# Redesigning a nanobody against an archaeal MoaD/ThiS family protein

The target is an archaeal member of the MoaD/ThiS family, a group of small, ubiquitin-like sulfur carriers.

Target sequence: MLAKEDLSLRVKVRVFARLRELLKNREIEVEMGDGATVKDLLSILVEKYGEELREYLFLKDGSLKDHFVIYINGVSLNEAGGVHGILRNGDIVAILPPISGG

The binder is a 114-residue nanobody, starting as: QVQLVESGGGLVQAEGSLRLSCLVSGDIGYIFSMGWYRQAPGKQREFVARIIGSNFIQYADSVRGRFTISKDNSKKTLYLQMGSLQPEDTAVYYCRLLSDGEYWGQGTQVTVSS

Predicted complex (target, then binder):
């Protein structure tokens, strides 16, 4: 049978500062299918919140701006496998505001 | 530059099937979403189906169970398999790509006769 829209993963996304204003929430839940990655999560957010979110988070080439700190269950995005890392049911993704300094 | 070219439209009898293709060419940025929309004469363009990210698929209620969206990343092609077609599916079908911007094809006509 063809792919179903059954969603087996539920992930919480915690946002801060300007992202809270863009999403009009401090926390949202995102439902996704099996095997969903961090890239899939971010793509869902971009589709839902549009160009303003895309321009806030991403460079023109589609890479994440390097000022943001993203954590998956308290582990930095890089240590969690980057944007291709696999999400699990119940994961908490925190997107923190840009950090000054470099 | 990014270009989207739809193909596979045509005239088909009710209950028939068609497969639409959308070939993506050019220097494509990060792909957030790819999808199909349609516009019947005198109506607003409406959502049909989309793939968000790698595998999150959504369908409009009017096509759920009859249409299947898929993609082939190696061929840079988005597909829409349309089954159990009805006259109300008659429309111009447009491919949409969301990447470093929003891109649309010129559309392909689907006409379903009773």
């Amino acid at each position: 049978m063809l792919a179903k829209e059954d969603l087996s993963l539920r992930v919480k996304v915690r946002v801060f500062a300007r992202l809270r204003e863009l999403l009009k929430n401090r926390e949202i839940e995102v439902e996704m299918g099996d095997g969903a990655t961090v890239k899939d999560l971010l793509s869902i957010l971009v589709e839902k919140y549009g160009e303003e979110l895309r321009e806030y988070l991403f460079l023109k080439d589609g890479s994440l701006k390097d000022h943001f700190v993203i954590y998956i269950n308290g582990v930095s995005l890089n240590e969690a496998g980057g944007v291709h890392g696999i999400l699990r049911n119940g994961d908490i993704v925190a997107i923190l505001p840009p950090i000054s300094g470099g | 530059q990014v270009q989207l070219v739809e193909s596979g439209g045509g005239l088909v009898q009710a209950e028939g099937s068609l497969r639409l293709s959308c070939l993506v060419s050019g220097d494509i940025g990060y792909i957030f979403s790819m999808g199909w929309y349609r516009q019947a004469p005198g109506k607003q363009r409406e959502f049909v189906a989309r793939i968000i990210g790698s595998n999150f698929i959504q369908y409009a209620d009017s096509v759920r169970g009859r249409f299947t969206i898929s993609k082939d990343n190696s061929k840079k092609t988005l597909y829409l398999q349309m089954g159990s077609l009805q006259p109300e599916d008659t429309a111009v079908y447009y491919c949409r790509l969301l990447s470093d911007g929003e891109y649309w094809g010129q559309g392909t006509q689907v006409t379903v006769s009773s």

The site centers on a target helix carrying Lys39, Asp40, Ser43, Ile44, Val46 and Glu47, with Arg54, Phe58 and Gly62 nearby. Numbering is sequential along each chain, without an antibody scheme.

All structures here are models, and every verdict on binding comes from a computed rating of the interface, not an experiment. Each mutant is built on and compared with the reference, meaning the best design so far. Changes are always in the binder.

## Ser33 to Gly, Ile52 to Leu, Ser54 to Tyr

In CDR1, Ser33 grazes target Glu47. In CDR2, Ile52 rests on target Ser43, Ile44 and Glu47, while Ser54 hydrogen-bonds to target Asp40.

The calculation strongly disfavors this mutant and finds no reliable pose. Leucine's different branching or tyrosine's bulk may fit the helix poorly, but the changes cannot be separated.

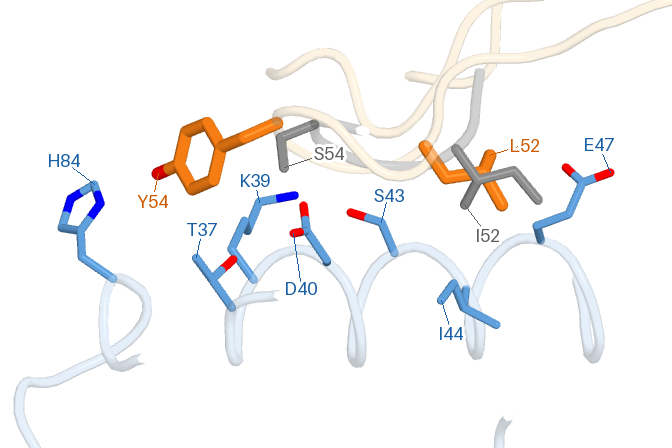
Ser54 to Tyr and Ile52 to Leu near target Asp40, Ser43, Ile44 and Glu47, with old side chains gray, new ones orange and target residues blue. Dashes in these pictures mark polar contacts in a single prediction; only those that persist from model to model count as bonds in the text.

## Gly29 to Asn, Phe32 to Trp, Phe56 to Thr

Gly29 in CDR1 has no lasting contact, while nearby Phe32 lies against target Ser43, Val46, Arg54 and Phe58. Phe56 in CDR2 covers target Leu7 and Ile44.

This combination is favored and becomes the reference. The pose shifts: Trp32 additionally reaches target Leu42 and Gly62, Asn29 and Tyr30 meet target Asp61, and Ser33 settles against target Glu47. Thr56 makes only light contact, and Ser54 loses its side-chain hydrogen bond. The larger ring plausibly fills its patch better, though this mutant alone cannot establish that.

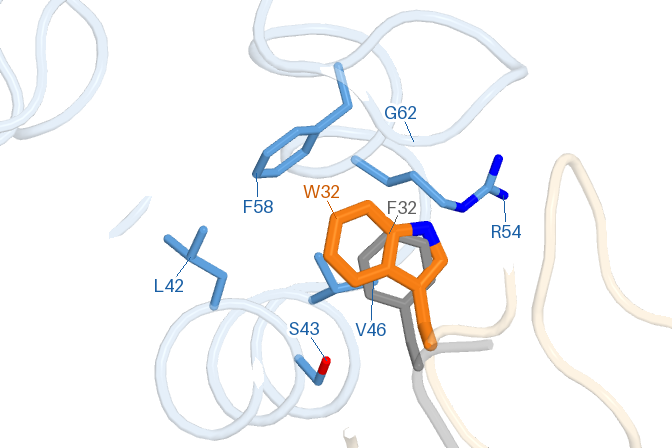
Phe32 to Trp among target Leu42, Ser43, Val46, Arg54, Phe58 and Gly62.

## Ile52 to Lys, Gln58 to Met, Ser99 to Glu

Ile52 sits on target Ser43, Ile44 and Glu47. Gln58 in CDR2 has no stable partner, and Ser99 in CDR3 brushes target Arg54.

The result is heavily disfavored, with no dependable pose. A charge in place of isoleucine's nonpolar packing is one suspect.

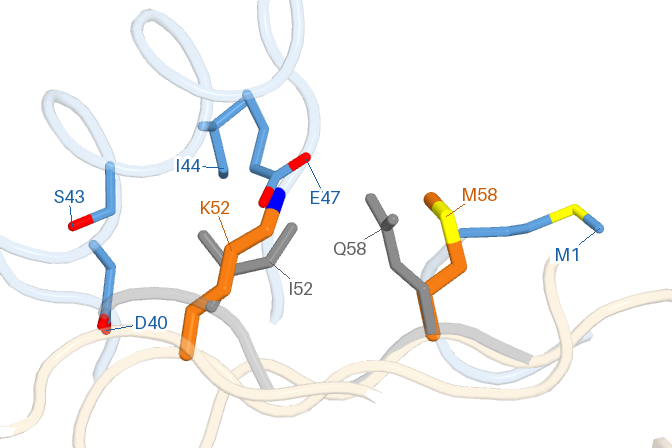
Ile52 to Lys and Gln58 to Met, overlaid on the reference pose near target Met1, Ser43, Ile44 and Glu47.

## Ser54 to Asn, Arg96 to Tyr

Ser54 has a backbone hydrogen bond with target Asp40, and Arg96 in CDR3 forms a salt bridge with target Glu47.

The calculation disfavors the pair by a wide margin and cannot place the binder confidently. Tyrosine cannot supply the salt bridge, although Asn54 may share the blame.

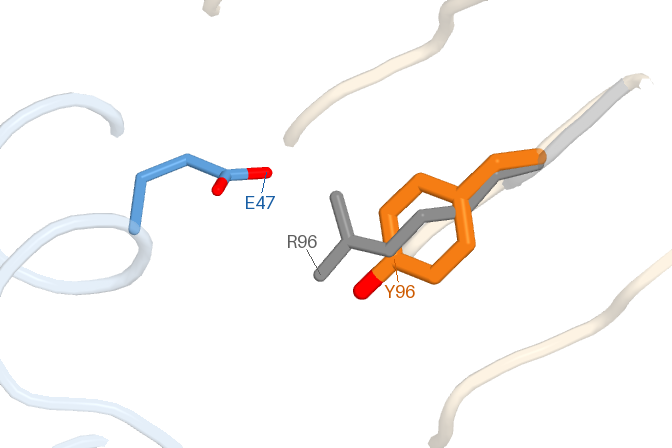
Arg96 to Tyr, overlaid on the reference pose beside target Glu47.

## Ser54 to Glu

Here Ser54, with its backbone bond to target Asp40, changes alone.

Glutamate is favored by the calculation and joins the reference. It keeps that bond, hydrogen-bonds to target Thr37 and His84, and lies against target Lys39 and His84. Thr56 gains hydrogen bonds to target Asp40, while Ile52 loses contact with target Glu47. The longer side chain apparently finds enough polar partners to outweigh sitting near the like-charged Asp40.

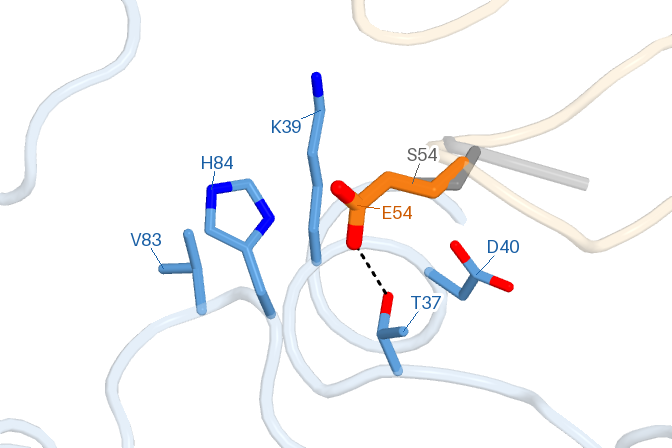
Ser54 to Glu beside target Thr37, Lys39, Asp40 and His84.

## Asp100 to Gln

Asp100 in CDR3 has a backbone hydrogen bond with target Arg54 and touches target Lys60.

The calculation has no real preference, so the reference stays. Gln100 keeps the bond but loses the Lys60 contact, suggesting that the acidic side chain contributes little.

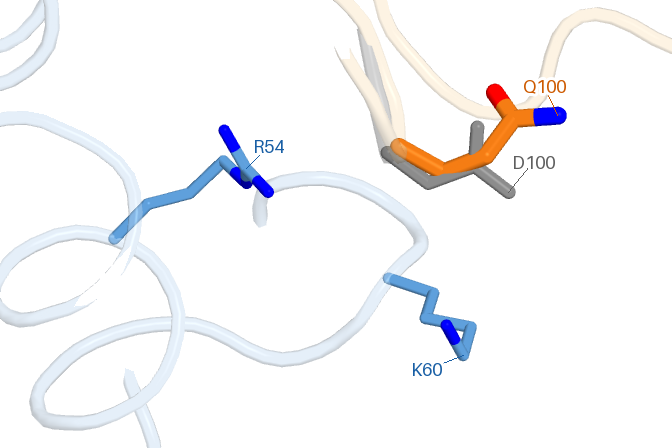
Asp100 to Gln near target Arg54 and Lys60.

## Trp32 to Phe

Trp32 contacts target Leu42, Ser43, Val46, Arg54, Phe58 and Gly62, with a backbone hydrogen bond involving Ser43.

Going back to phenylalanine is disfavored. The smaller ring loses Leu42, Gly62 and the hydrogen bond. This isolates position 32 and supports the idea that tryptophan covers this largely nonpolar patch better.

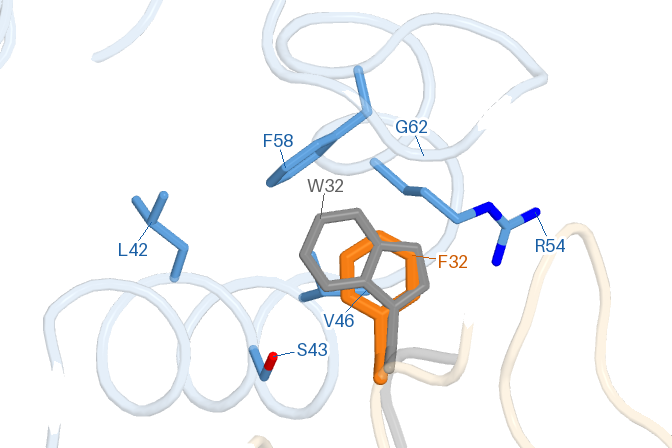
Trp32 to Phe among target Leu42, Ser43, Val46, Arg54, Phe58 and Gly62.

## Arg96 to Lys

This change keeps the positive charge with which Arg96 pairs to target Glu47.

The calculation disfavors it. Lys96 only skims Glu47, and the salt bridge is gone. Charge alone seems insufficient: arginine's reach and broad guanidinium group probably matter too.

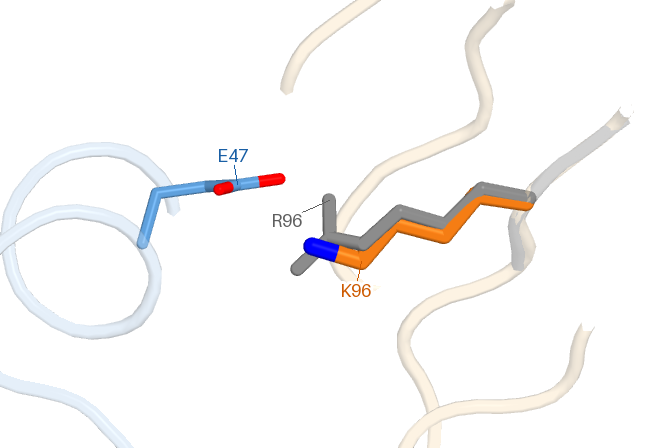
Arg96 to Lys beside target Glu47.

## Ile52 to Asp

In the reference, Ile52 lies against target Ser43 and Ile44.

Aspartate is sharply disfavored, and no credible pose emerges. It likely sacrifices nonpolar packing while putting a negative charge between target Asp40 and Glu47.

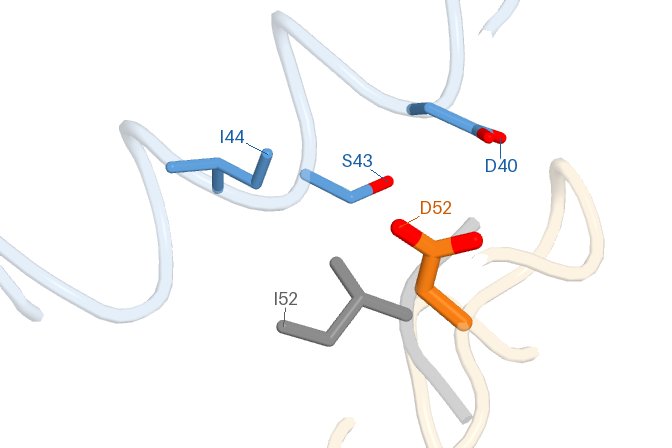
Ile52 to Asp, overlaid on the reference pose near target Asp40, Ser43 and Ile44.

## Gly53 to Ser

Gly53 in CDR2 lightly touches target Lys39, Asp40 and Ser43.

The calculation strongly disfavors serine. Its own contacts are much the same, and Ile52 regains target Glu47, but Glu54 loses its hydrogen bonds to target Thr37 and Asp40 and its packing on Lys39. The loop may need glycine's small size or backbone freedom to position its neighbor.

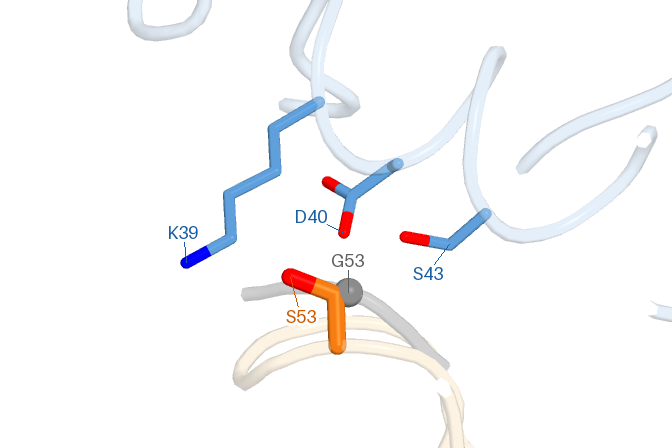
Gly53 to Ser beside target Lys39, Asp40 and Ser43.

## Tyr30 to Gln, Glu54 to Asn

Tyr30 in CDR1 leans on target Lys39, Asp61 and Gly62. Glu54 engages target Thr37, Lys39, Asp40 and His84.

Together the changes are greatly disfavored and leave the pose uncertain. Losing the ring or shortening the polar side chain could each be responsible.

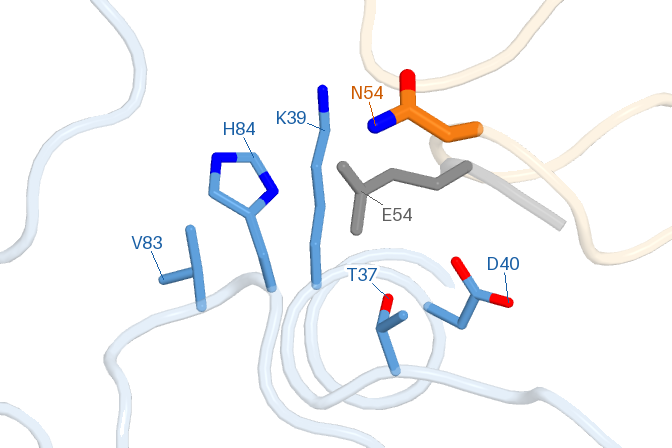
Glu54 to Asn, overlaid on the reference pose near target Thr37, Lys39, Asp40 and His84.

## Asn29 to Gly, Tyr59 to Arg

Asn29 brushes target Lys60 and Asp61, while Tyr59, at the end of CDR2, has no persistent contact.

The calculation favors this mutant, making it the reference. Arg59 forms salt bridges with target Glu5 and Asp6, plus backbone hydrogen bonds with target Ala3 and Asp6. Binder Phe47 and Gln58 now touch target Leu2, and the backbone of binder Asp61 bonds to that of target Met1. Gly29 has no steady partner, Trp32 loses target Leu42, and Asp100 loses target Lys60.

Engaging the target's acidic N-terminal segment is the likely benefit, although Arg59 is not tested alone.

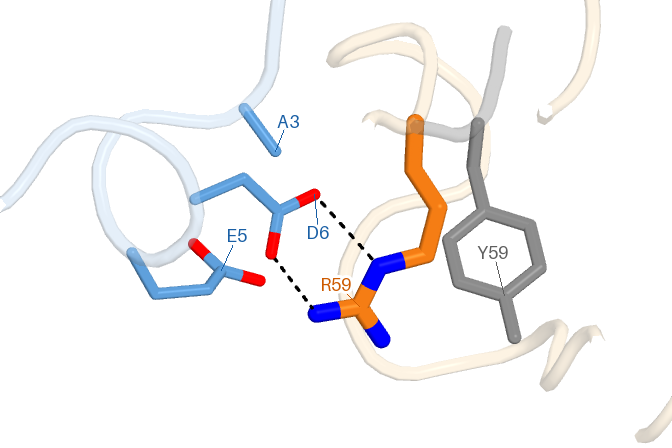
Tyr59 to Arg beside target Ala3, Glu5 and Asp6.

## Gly53 to Asp, Glu54 to Gly, Gly101 to Arg

Gly53 grazes target Asp40 and Ser43, Glu54 hydrogen-bonds to target Thr37, Asp40 and His84, and Gly101 in CDR3 has no regular partner.

This set is severely disfavored, yielding no trustworthy pose. It fills a position that did not tolerate serine and removes the glutamate side chain, so either CDR2 change might suffice. The effect of Arg101 is unknown.

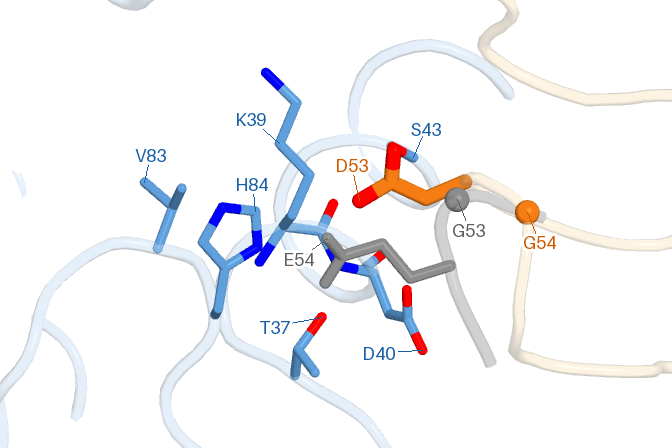
Glu54 to Gly and Gly53 to Asp, overlaid on the reference pose near target Thr37, Asp40, Ser43 and His84.

## Asn55 to Asp, Ser99 to Ala

Asn55 in CDR2 hydrogen-bonds to the backbone of target Gly35 and has a backbone bond with target Asp40. Ser99 just reaches target Arg54.

The mutant is strongly disfavored by the calculation. Ala99 keeps its faint contact, but Asp55 loses the Gly35 bond. Backbone bonds from Thr56 to target Asp40 and from Arg59 to target Asp6 also disappear. Asp55 is the likelier cause, since it replaces a hydrogen-bond donor with another negative charge near Asp40.

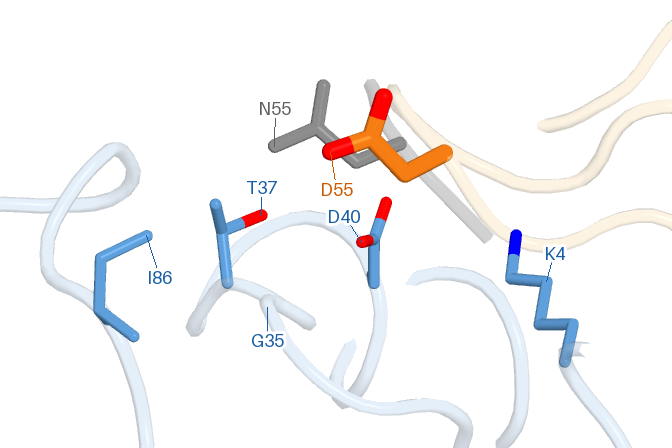
Asn55 to Asp near target Gly35, Thr37 and Asp40.

## Tyr30 to Glu, Gly53 to Ala

Tyr30 rests on target Lys39, Asp61 and Gly62, and Gly53 sits lightly against target Asp40 and Ser43.

The calculation disfavors this pair heavily. Yet Glu30 makes a salt bridge with target Lys39, though it loses Asp61, and Ala53 presses on target Lys39 and Asp40. The contacts do not explain so large a drop; crowding at position 53 would fit the serine result.

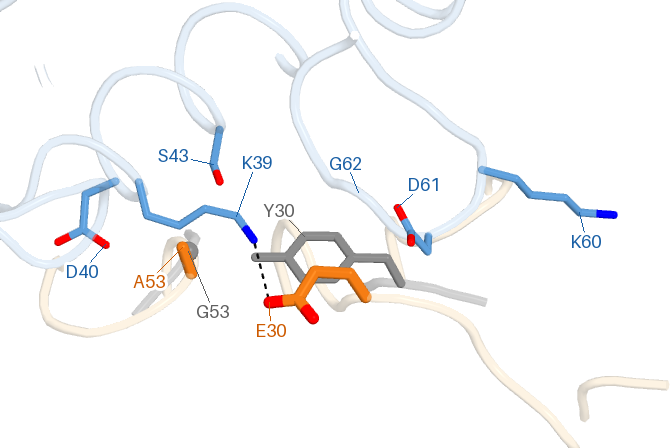
Tyr30 to Glu and Gly53 to Ala near target Lys39, Asp40, Asp61 and Gly62.

## Glu54 to Ser, Arg96 to Tyr, Leu98 to Asp

Glu54 bonds to target Thr37, Asp40 and His84. In CDR3, Arg96 pairs with target Glu47 and Leu98 lies against it.

These changes are strongly disfavored, and the model settles on no convincing pose. Earlier designs docked with Ser54, so suspicion falls more on removing the salt bridge and placing an acid beside target Glu47.

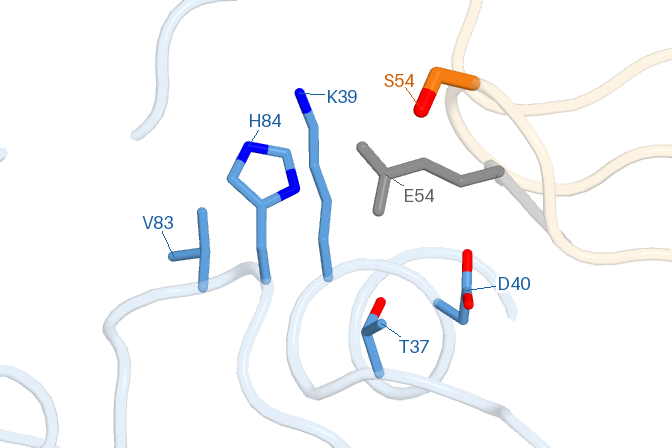
Glu54 to Ser, overlaid on the reference pose near target Thr37, Lys39, Asp40 and His84.

## The final design and what this target wants

The best design is the reference from the Asn29 to Gly, Tyr59 to Arg mutant: QVQLVESGGGLVQAEGSLRLSCLVSGDIGYIWSMGWYRQAPGKQREFVARIIGENTIQRADSVRGRFTISKDNSKKTLYLQMGSLQPEDTAVYYCRLLSDGEYWGQGTQVTVSS

Its net changes are Phe32 to Trp, Ser54 to Glu, Phe56 to Thr and Tyr59 to Arg. The calculation favors it greatly over the start and models its interface with confidence.

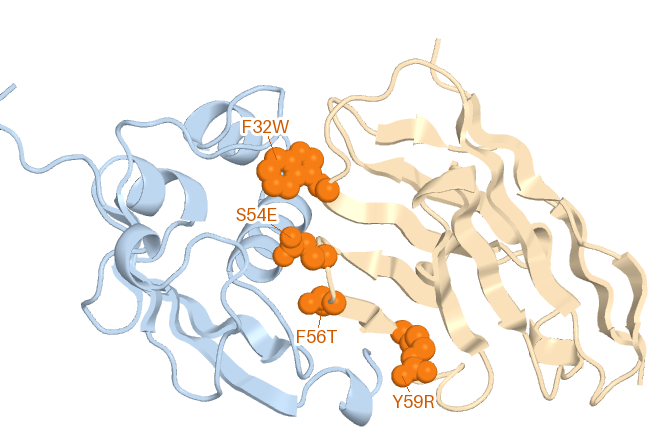
The final complex, with the target pale blue, the binder pale orange and side chains that differ from the start as orange spheres.

The predictions favor a large aromatic, tryptophan, at binder position 32 against target Val46 and Phe58, and nonpolar Ile52 against target Ile44. Around target Glu47 they favor arginine at 96, alongside the contacts from Ser33, Arg50 and Leu98. In CDR2 they favor glycine at 53 and glutamate at 54, reaching target Thr37 and His84.

With less direct evidence, they support Tyr30 against target Lys39, neutral hydrogen-bonding Asn55 and Thr56 near target Asp40, and Arg59 facing target Glu5 and Asp6. Position 100 accepts glutamine as readily as aspartate.

The predictions argue against a charge at 52, a side chain at 53, a smaller ring at 32, and even lysine at 96. Extra acids near target Asp40 or Glu47 look risky unless, like Glu54, they find partners of their own.